Antibody recognition of NAD(P)H-quinone oxidoreductase subunit I

A lone aspartate stands out in a patch of otherwise uncharged residues on the target, a bacterial protein annotated as NAD(P)H-quinone oxidoreductase subunit I, chloroplastic. Around it, loops and helices present leucines, valines, prolines, threonines and cysteines. The binder is an antibody Fv. All structures and binding effects described here come from computation, and none has been measured.

Target sequence: MSRIEVREDRCKGCLLCTTVCPVDIIVQSDRFNVSGYKVAEVPEADKDKCTGCASCAQICPDVAIKVYRTPKKKEGK

Starting design: VH: QVQLVQSGAEVKKPGASVKVSCKAFGYTFTRILMHWVRQAPGQGLEWVGWIYDYAAYTRYAQKFQGRVTMTRDTSISTAYMELSRLRSDDTAVYYCARGHYDLIIRALAYWGQGTMVTVSS VL: DIQMTQSPSSVSASVGDRVTIACQASQSVYRRLNWYQQRPGKAPQLLIYKASNLQSGVPSRFSGSGSGTDFTLTINSLQPEDFATYYCQQDLWLPPTFGGGTKLEIK

Antibody residues carry the prefix H: for the heavy chain or L: for the light chain, and target residues have no prefix. Numbering is sequential along each chain. Each mutant is made from the running best, initially the starting design, and compared with it.

The swap H:Tyr54→Thr, in CDR-H2, is expected to reduce affinity. It trades an aromatic ring for a small, branched alcohol. Neither the starting design nor this mutant can be placed reliably on the target, so no contact explains the difference. H:Tyr54 stays.

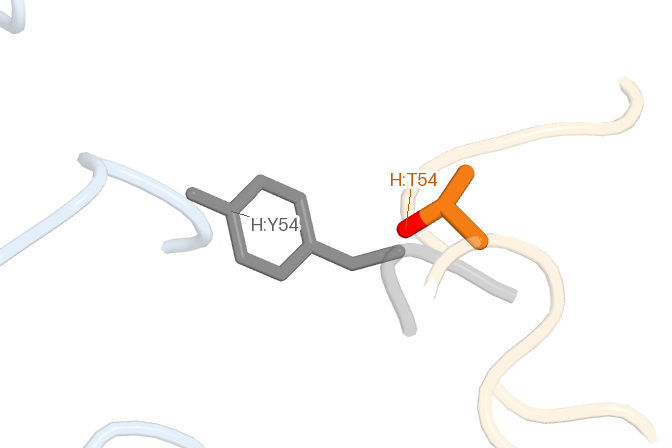
H:Tyr54→Thr, with the old binder laid onto the new pose, the old side chain gray and the new one orange; target residues, blue in close-ups, are too distant to be drawn here. Dashes in these pictures mark polar contacts in a single prediction; the description keeps to bonds found in a majority of the models.

Further along CDR-H2, H:Tyr57→Met leaves predicted affinity about the same. The methionine rests against Leu16 and Pro61, nonpolar partners that suit its flexible chain. The starting design offers no dependable tyrosine contacts for comparison, and the swap is not kept.

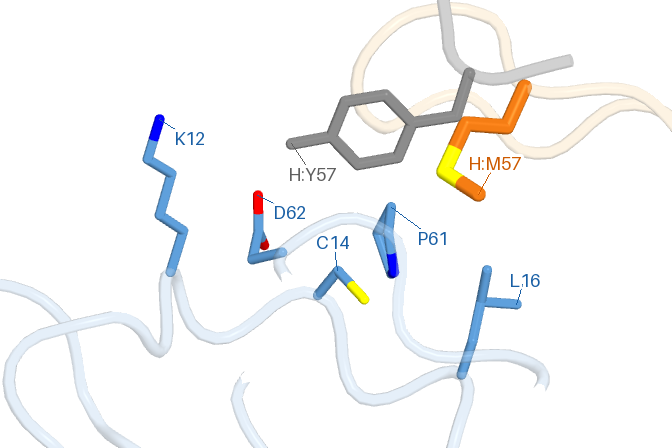
H:Tyr57→Met, with target residues Lys12, Cys14, Leu16, Pro61 and Asp62.

In CDR-H1, H:Arg31→Tyr brings a predicted gain in affinity. Where the arginine version has no settled binding geometry, the mutant docks with its tyrosine against Leu15. An aromatic face plausibly makes a good cover for that hydrocarbon side chain in this version of the antibody. The mutant becomes the running best.

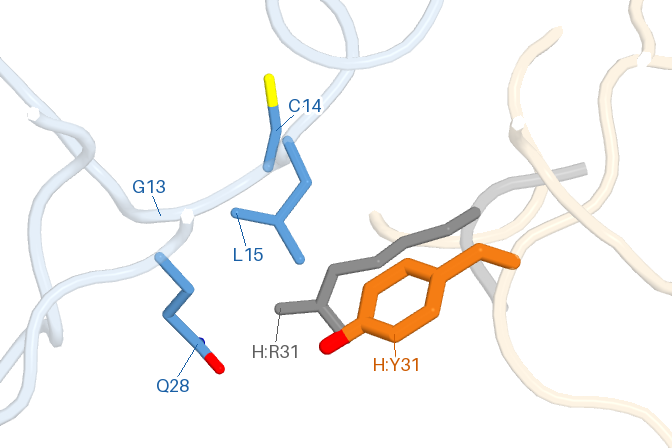
H:Arg31→Tyr, with target residues Gly13, Cys14, Leu15 and Gln28.

At the same position, H:Tyr31→Pro gives a large predicted loss. The ring that lies on Leu15 is gone, and the placement of the antibody becomes uncertain again. Proline also restricts the backbone and lacks an amide hydrogen, so it may distort the loop as well.

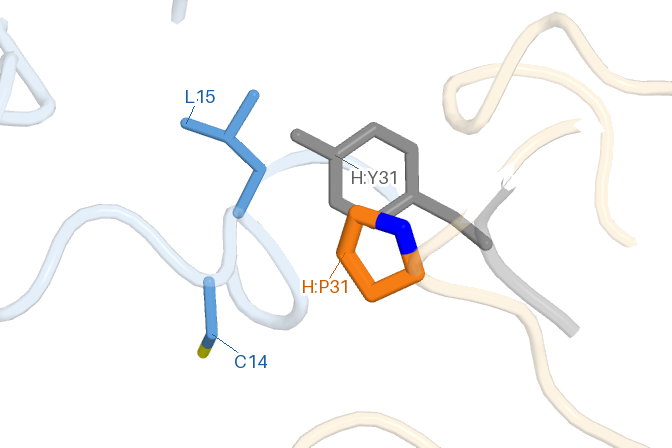
H:Tyr31→Pro beside Cys14 and Leu15 of the target.

The swap H:Arg59→Glu, in CDR-H2, is expected to reduce affinity sharply. In the running best, the arginine hydrogen-bonds to the backbone of Gln58 and Ile59, whereas the mutant has no reliable bound arrangement. Backbone carbonyls need a hydrogen-bond donor, and a carboxylate offers only acceptors and negative charge, which probably accounts for the result.

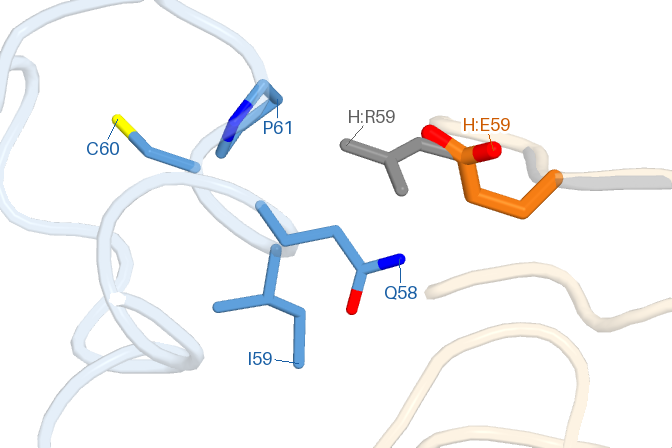
H:Arg59→Glu, with the mutant laid onto the earlier design's pose beside target residues Gln58, Ile59, Cys60 and Pro61.

In CDR-H3, H:Leu103→Ile produces a predicted loss. The leucine touches Thr19, but with isoleucine the complex can no longer be modelled with confidence. The two are isomers, so shape is the likely cause: branching next to the backbone may alter either the local fit or the conformation of the loop.

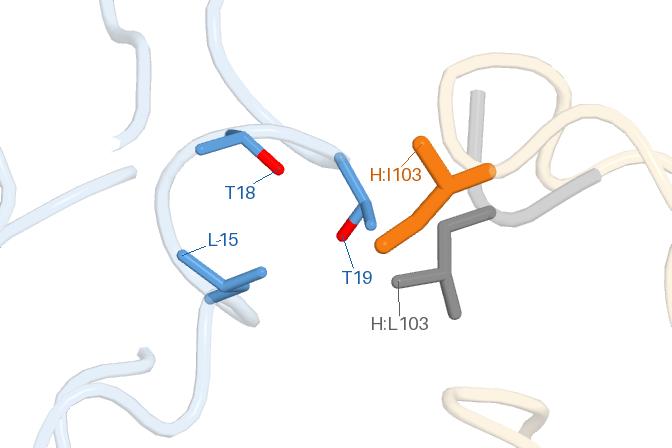
H:Leu103→Ile, with target residues Leu15, Thr18 and Thr19.

On the light chain, L:Leu92→Ala in CDR-L3 is expected to enhance affinity. The leucine lies against Ser55, while the alanine meets Pro22, and the antibody shifts on the target. H:Leu33 moves from Leu16 to Thr19, and H:Arg106 gains hydrogen bonds to the backbone of Thr18 and Thr19. In exchange, H:Arg59 gives up its bond to Gln58 and L:Tyr30 leaves Cys53. The smaller side chain may let the whole Fv seat more favorably, with much of the benefit arising away from the swap. This mutant is the new running best.

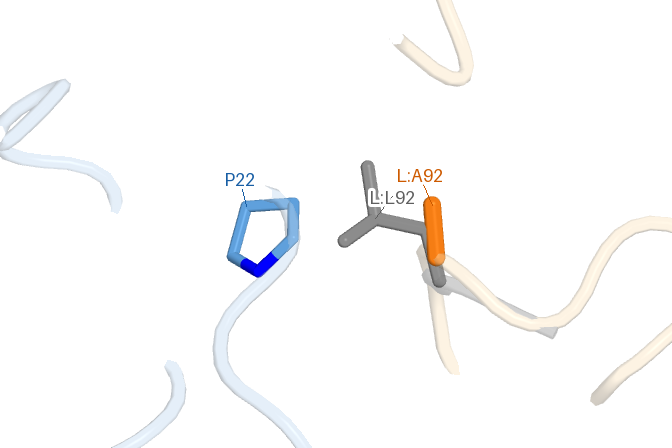
L:Leu92→Ala beside target Pro22, with the old binder laid onto the new pose.

With H:Arg106→Gln, in CDR-H3, the predicted loss is large. The arginine hydrogen-bonds to the backbone of Thr18, Thr19 and Cys21, leans on Thr19 and forms a salt bridge with Asp24. The mutant cannot be docked convincingly. Glutamine can donate hydrogen bonds, but it is shorter and neutral, and presumably cannot serve both the backbone and the aspartate as a guanidinium group does.

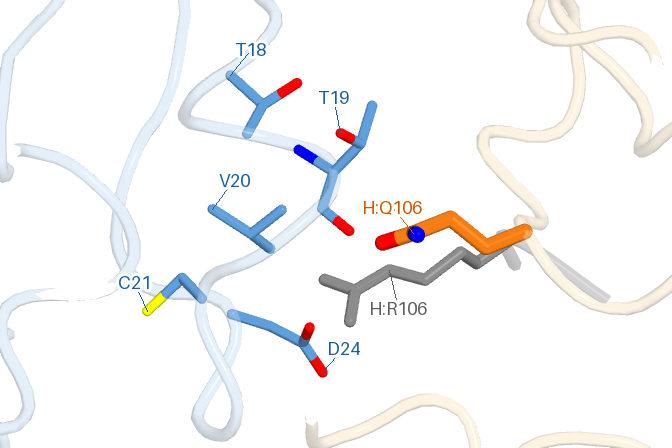
H:Arg106→Gln, with the mutant laid onto the earlier design's pose beside target residues Thr18, Thr19, Val20, Cys21 and Asp24.

Nearby, H:Ile104→Arg yields a predicted gain. Neither side chain keeps a steady hold on the target, and elsewhere the mutant loses the salt bridge from L:Lys50 to Asp24 and the contact of L:Leu94 with Val20. The contacts therefore do not explain the improvement. The swap is carried forward in the running best, alongside H:Tyr31 and L:Ala92.

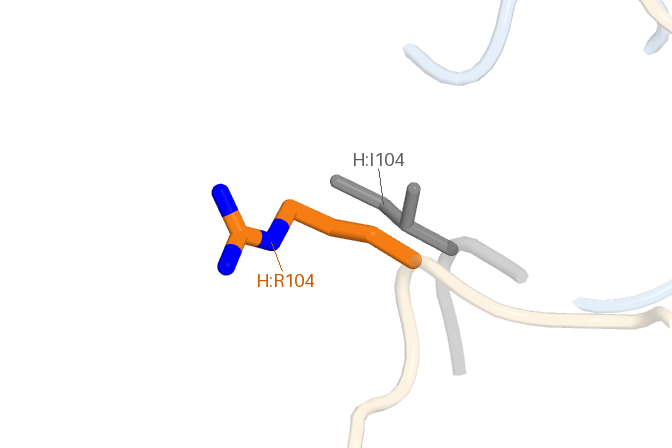
H:Ile104→Arg, with no target residue near enough to be drawn.

The reversal H:Tyr31→Arg makes no appreciable difference to predicted affinity. The tyrosine now covers Cys14 and Leu15, while the arginine keeps the Leu15 contact and hydrogen-bonds to the backbone of Gly13. Tyrosine's earlier advantage thus seems to depend on the rest of the antibody: in this background, arginine can apparently trade some packing for a polar contact. The running best retains tyrosine.

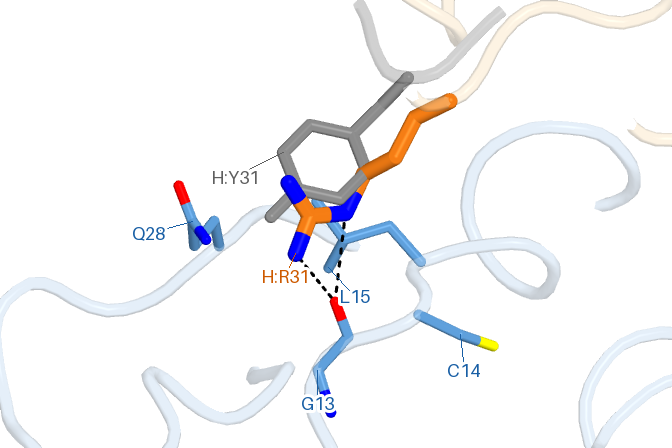
H:Tyr31→Arg, with target residues Gly13, Cys14, Leu15 and Gln28.

In CDR-H2, H:Tyr52→Met is expected to reduce affinity. Both side chains fit against Cys14 and Leu16, but only tyrosine hydrogen-bonds to the Cys14 backbone. A new contact between H:Leu103 and Leu15 does not make up the difference. The position appears to reward a rigid ring with a polar tip over nonpolar bulk alone.

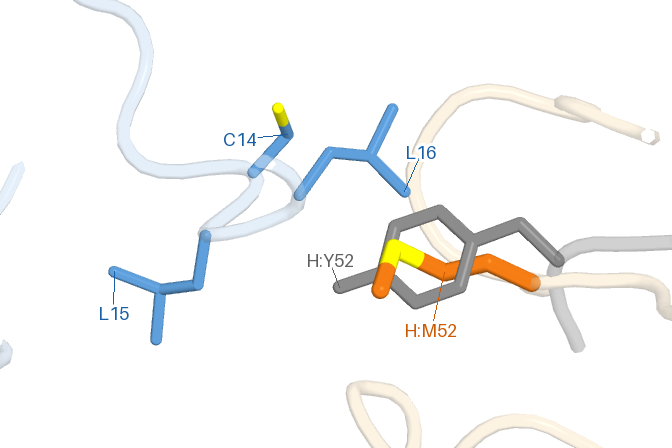
H:Tyr52→Met beside Cys14, Leu15 and Leu16 of the target.

The CDR-L1 swap L:Arg32→Tyr carries a large predicted loss. The arginine lies along Pro22 and Asp24 and pairs with the aspartate's charge, whereas tyrosine retains only Pro22. H:Arg106 also loses its salt bridge to Asp24, and L:Tyr30 parts from Thr51. Although L:Lys50 now bridges to Asp24 and H:Leu103 reaches Leu15, these seem poor substitutes for the original arrangement of charges.

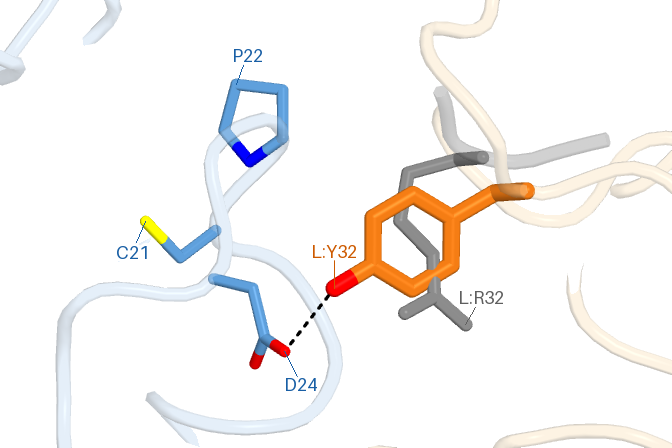
L:Arg32→Tyr, with target residues Cys21, Pro22 and Asp24.

For H:Tyr31→Phe, predicted affinity is essentially unchanged. Phenylalanine stays on Leu15 but no longer touches Cys14, and L:Leu94 regains Val20. The hydroxyl looks dispensable, and contact with Leu15 is what tyrosine, phenylalanine and arginine share in this background. The swap is not adopted.

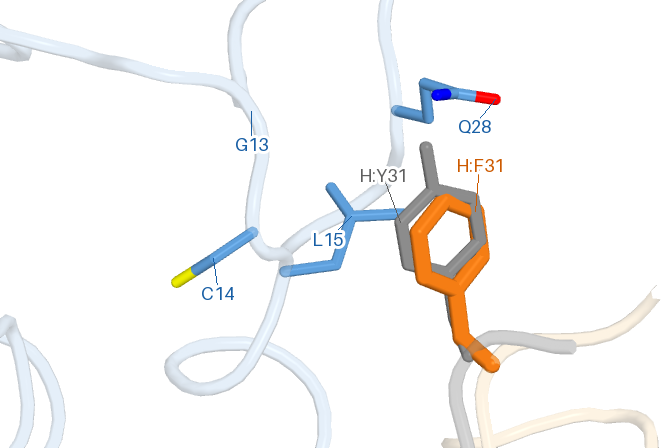
H:Tyr31→Phe, with target residues Gly13, Cys14, Leu15 and Gln28.

The mutant H:Trp50→Val, in CDR-H2, shows a predicted loss. The broad indole spans Leu16 and Ile59, both in helices, while valine makes no lasting contact with the target. H:Tyr57 moves from Pro61 to Ile59, H:Leu103 meets Leu15 and L:Lys50 pairs with Asp24. Even so, valine is probably too short to cover this hydrophobic surface as the tryptophan does.

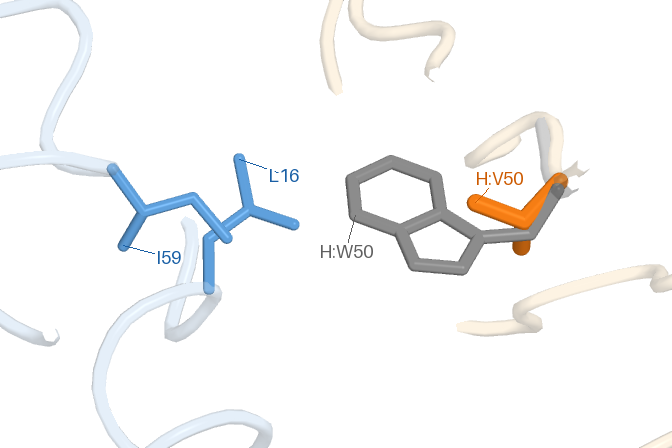
H:Trp50→Val beside Leu16 and Ile59 of the target.

Back in CDR-H3, H:Arg106→Thr is expected to reduce affinity greatly. Threonine still touches Thr19, but it forfeits the arginine's backbone hydrogen bonds, its contact with Val20 and its salt bridge to Asp24. L:Arg32 picks up the Cys21 backbone, L:Lys50 the aspartate and H:Leu103 the side of Leu15, without repairing the deficit. Together with the glutamine mutant, this suggests that the position needs arginine's combination of reach, charge and donor groups.

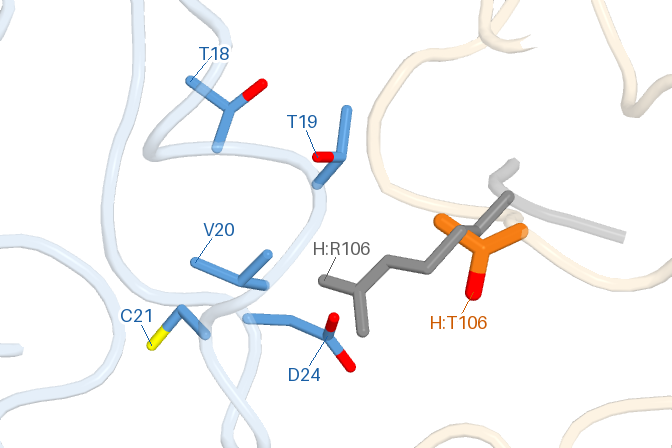
H:Arg106→Thr, with target residues Thr18, Thr19, Val20, Cys21 and Asp24.

In CDR-L1, L:Tyr30→Leu results in a predicted loss. The tyrosine extends across Pro22, Val23 and Thr51, of which leucine reaches only Pro22. H:Arg106 also loses its hydrogen bond to Thr18, while L:Lys50 gains a salt bridge to Asp24. Hydrophobic character apparently does not replace the length and flat face of the ring.

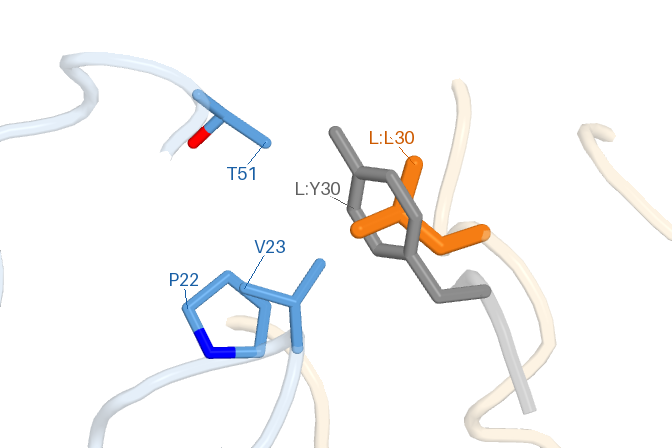
L:Tyr30→Leu, with target residues Pro22, Val23 and Thr51.

At the same site, L:Tyr30→Thr is expected to reduce affinity substantially. Threonine touches Pro22 and adds a hydrogen bond to its backbone, but leaves Val23 and Thr51 without the tyrosine's cover. An interfacial hydrogen bond largely replaces one made with water, so it may repay little of the lost packing.

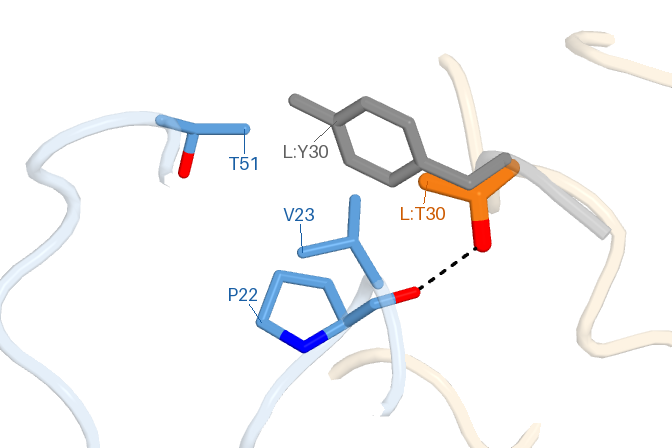
L:Tyr30→Thr beside Pro22, Val23 and Thr51 of the target.

The swap L:Arg32→Lys is predicted to be roughly neutral. Lysine reproduces the packing against Pro22 and Asp24 and the salt bridge, while H:Leu103 gains Leu15 and L:Lys50 also pairs with Asp24. Set beside the tyrosine mutant, this implies that a positive charge on a long chain matters more than which basic group carries it. The running best keeps arginine.

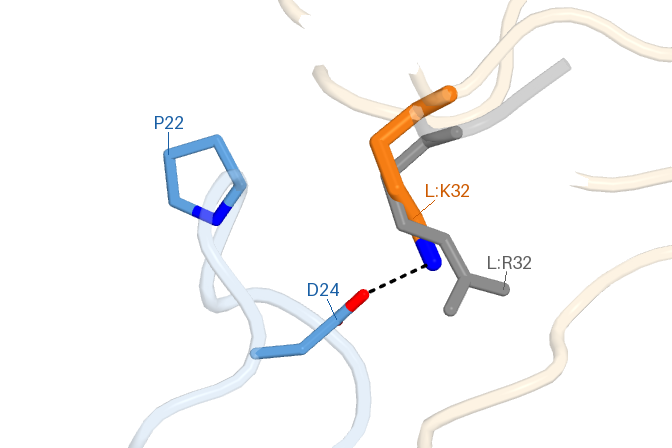
L:Arg32→Lys, with target residues Pro22 and Asp24.

The best design overall is H:Arg31→Tyr/H:Ile104→Arg/L:Leu92→Ala. It shows a large predicted gain over the start, and its interface is modelled with moderate confidence.

Final design: VH: QVQLVQSGAEVKKPGASVKVSCKAFGYTFTYILMHWVRQAPGQGLEWVGWIYDYAAYTRYAQKFQGRVTMTRDTSISTAYMELSRLRSDDTAVYYCARGHYDLRIRALAYWGQGTMVTVSS VL: DIQMTQSPSSVSASVGDRVTIACQASQSVYRRLNWYQQRPGKAPQLLIYKASNLQSGVPSRFSGSGSGTDFTLTINSLQPEDFATYYCQQDAWLPPTFGGGTKLEIK

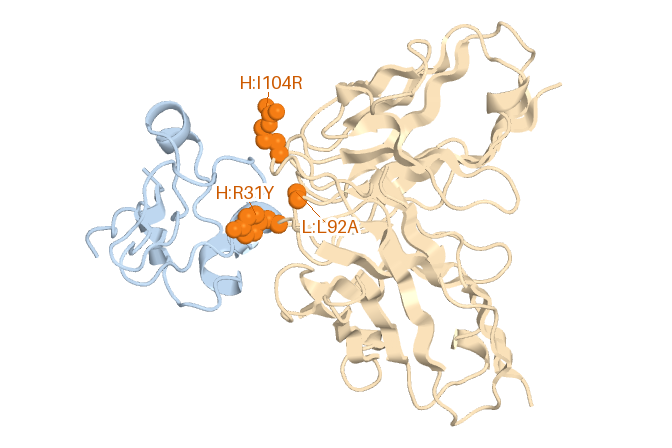
The whole final complex, with the target pale blue, the binder pale orange and the side chains that differ from the start as orange spheres.

The predictions favor a binder that meets Asp24 with positive charge and covers the surrounding nonpolar surface with aromatic rings. H:Arg106 is central, joining the aspartate to the backbone of Thr18, Thr19 and Cys21, and position L:32 supports it with either arginine or lysine. On the heavy chain, H:Trp50 spans Leu16 and Ile59, and H:Tyr52 combines packing with a hydrogen bond to Cys14. On the light chain, L:Tyr30 covers Pro22, Val23 and Thr51. H:Leu33, H:Tyr57 and L:Trp93 complete the packing, although their requirements are little explored or untested.

At the margins, the predictions prefer alanine to leucine at L:92, leucine to isoleucine at H:103 and, for unclear reasons, arginine to isoleucine at H:104. In the final background, H:31 accepts tyrosine, phenylalanine or arginine against Leu15. The changes to avoid are proline at H:31, glutamate at H:59, neutral replacements for H:Arg106 or L:Arg32, and smaller, nonaromatic side chains at H:50, H:52 or L:30.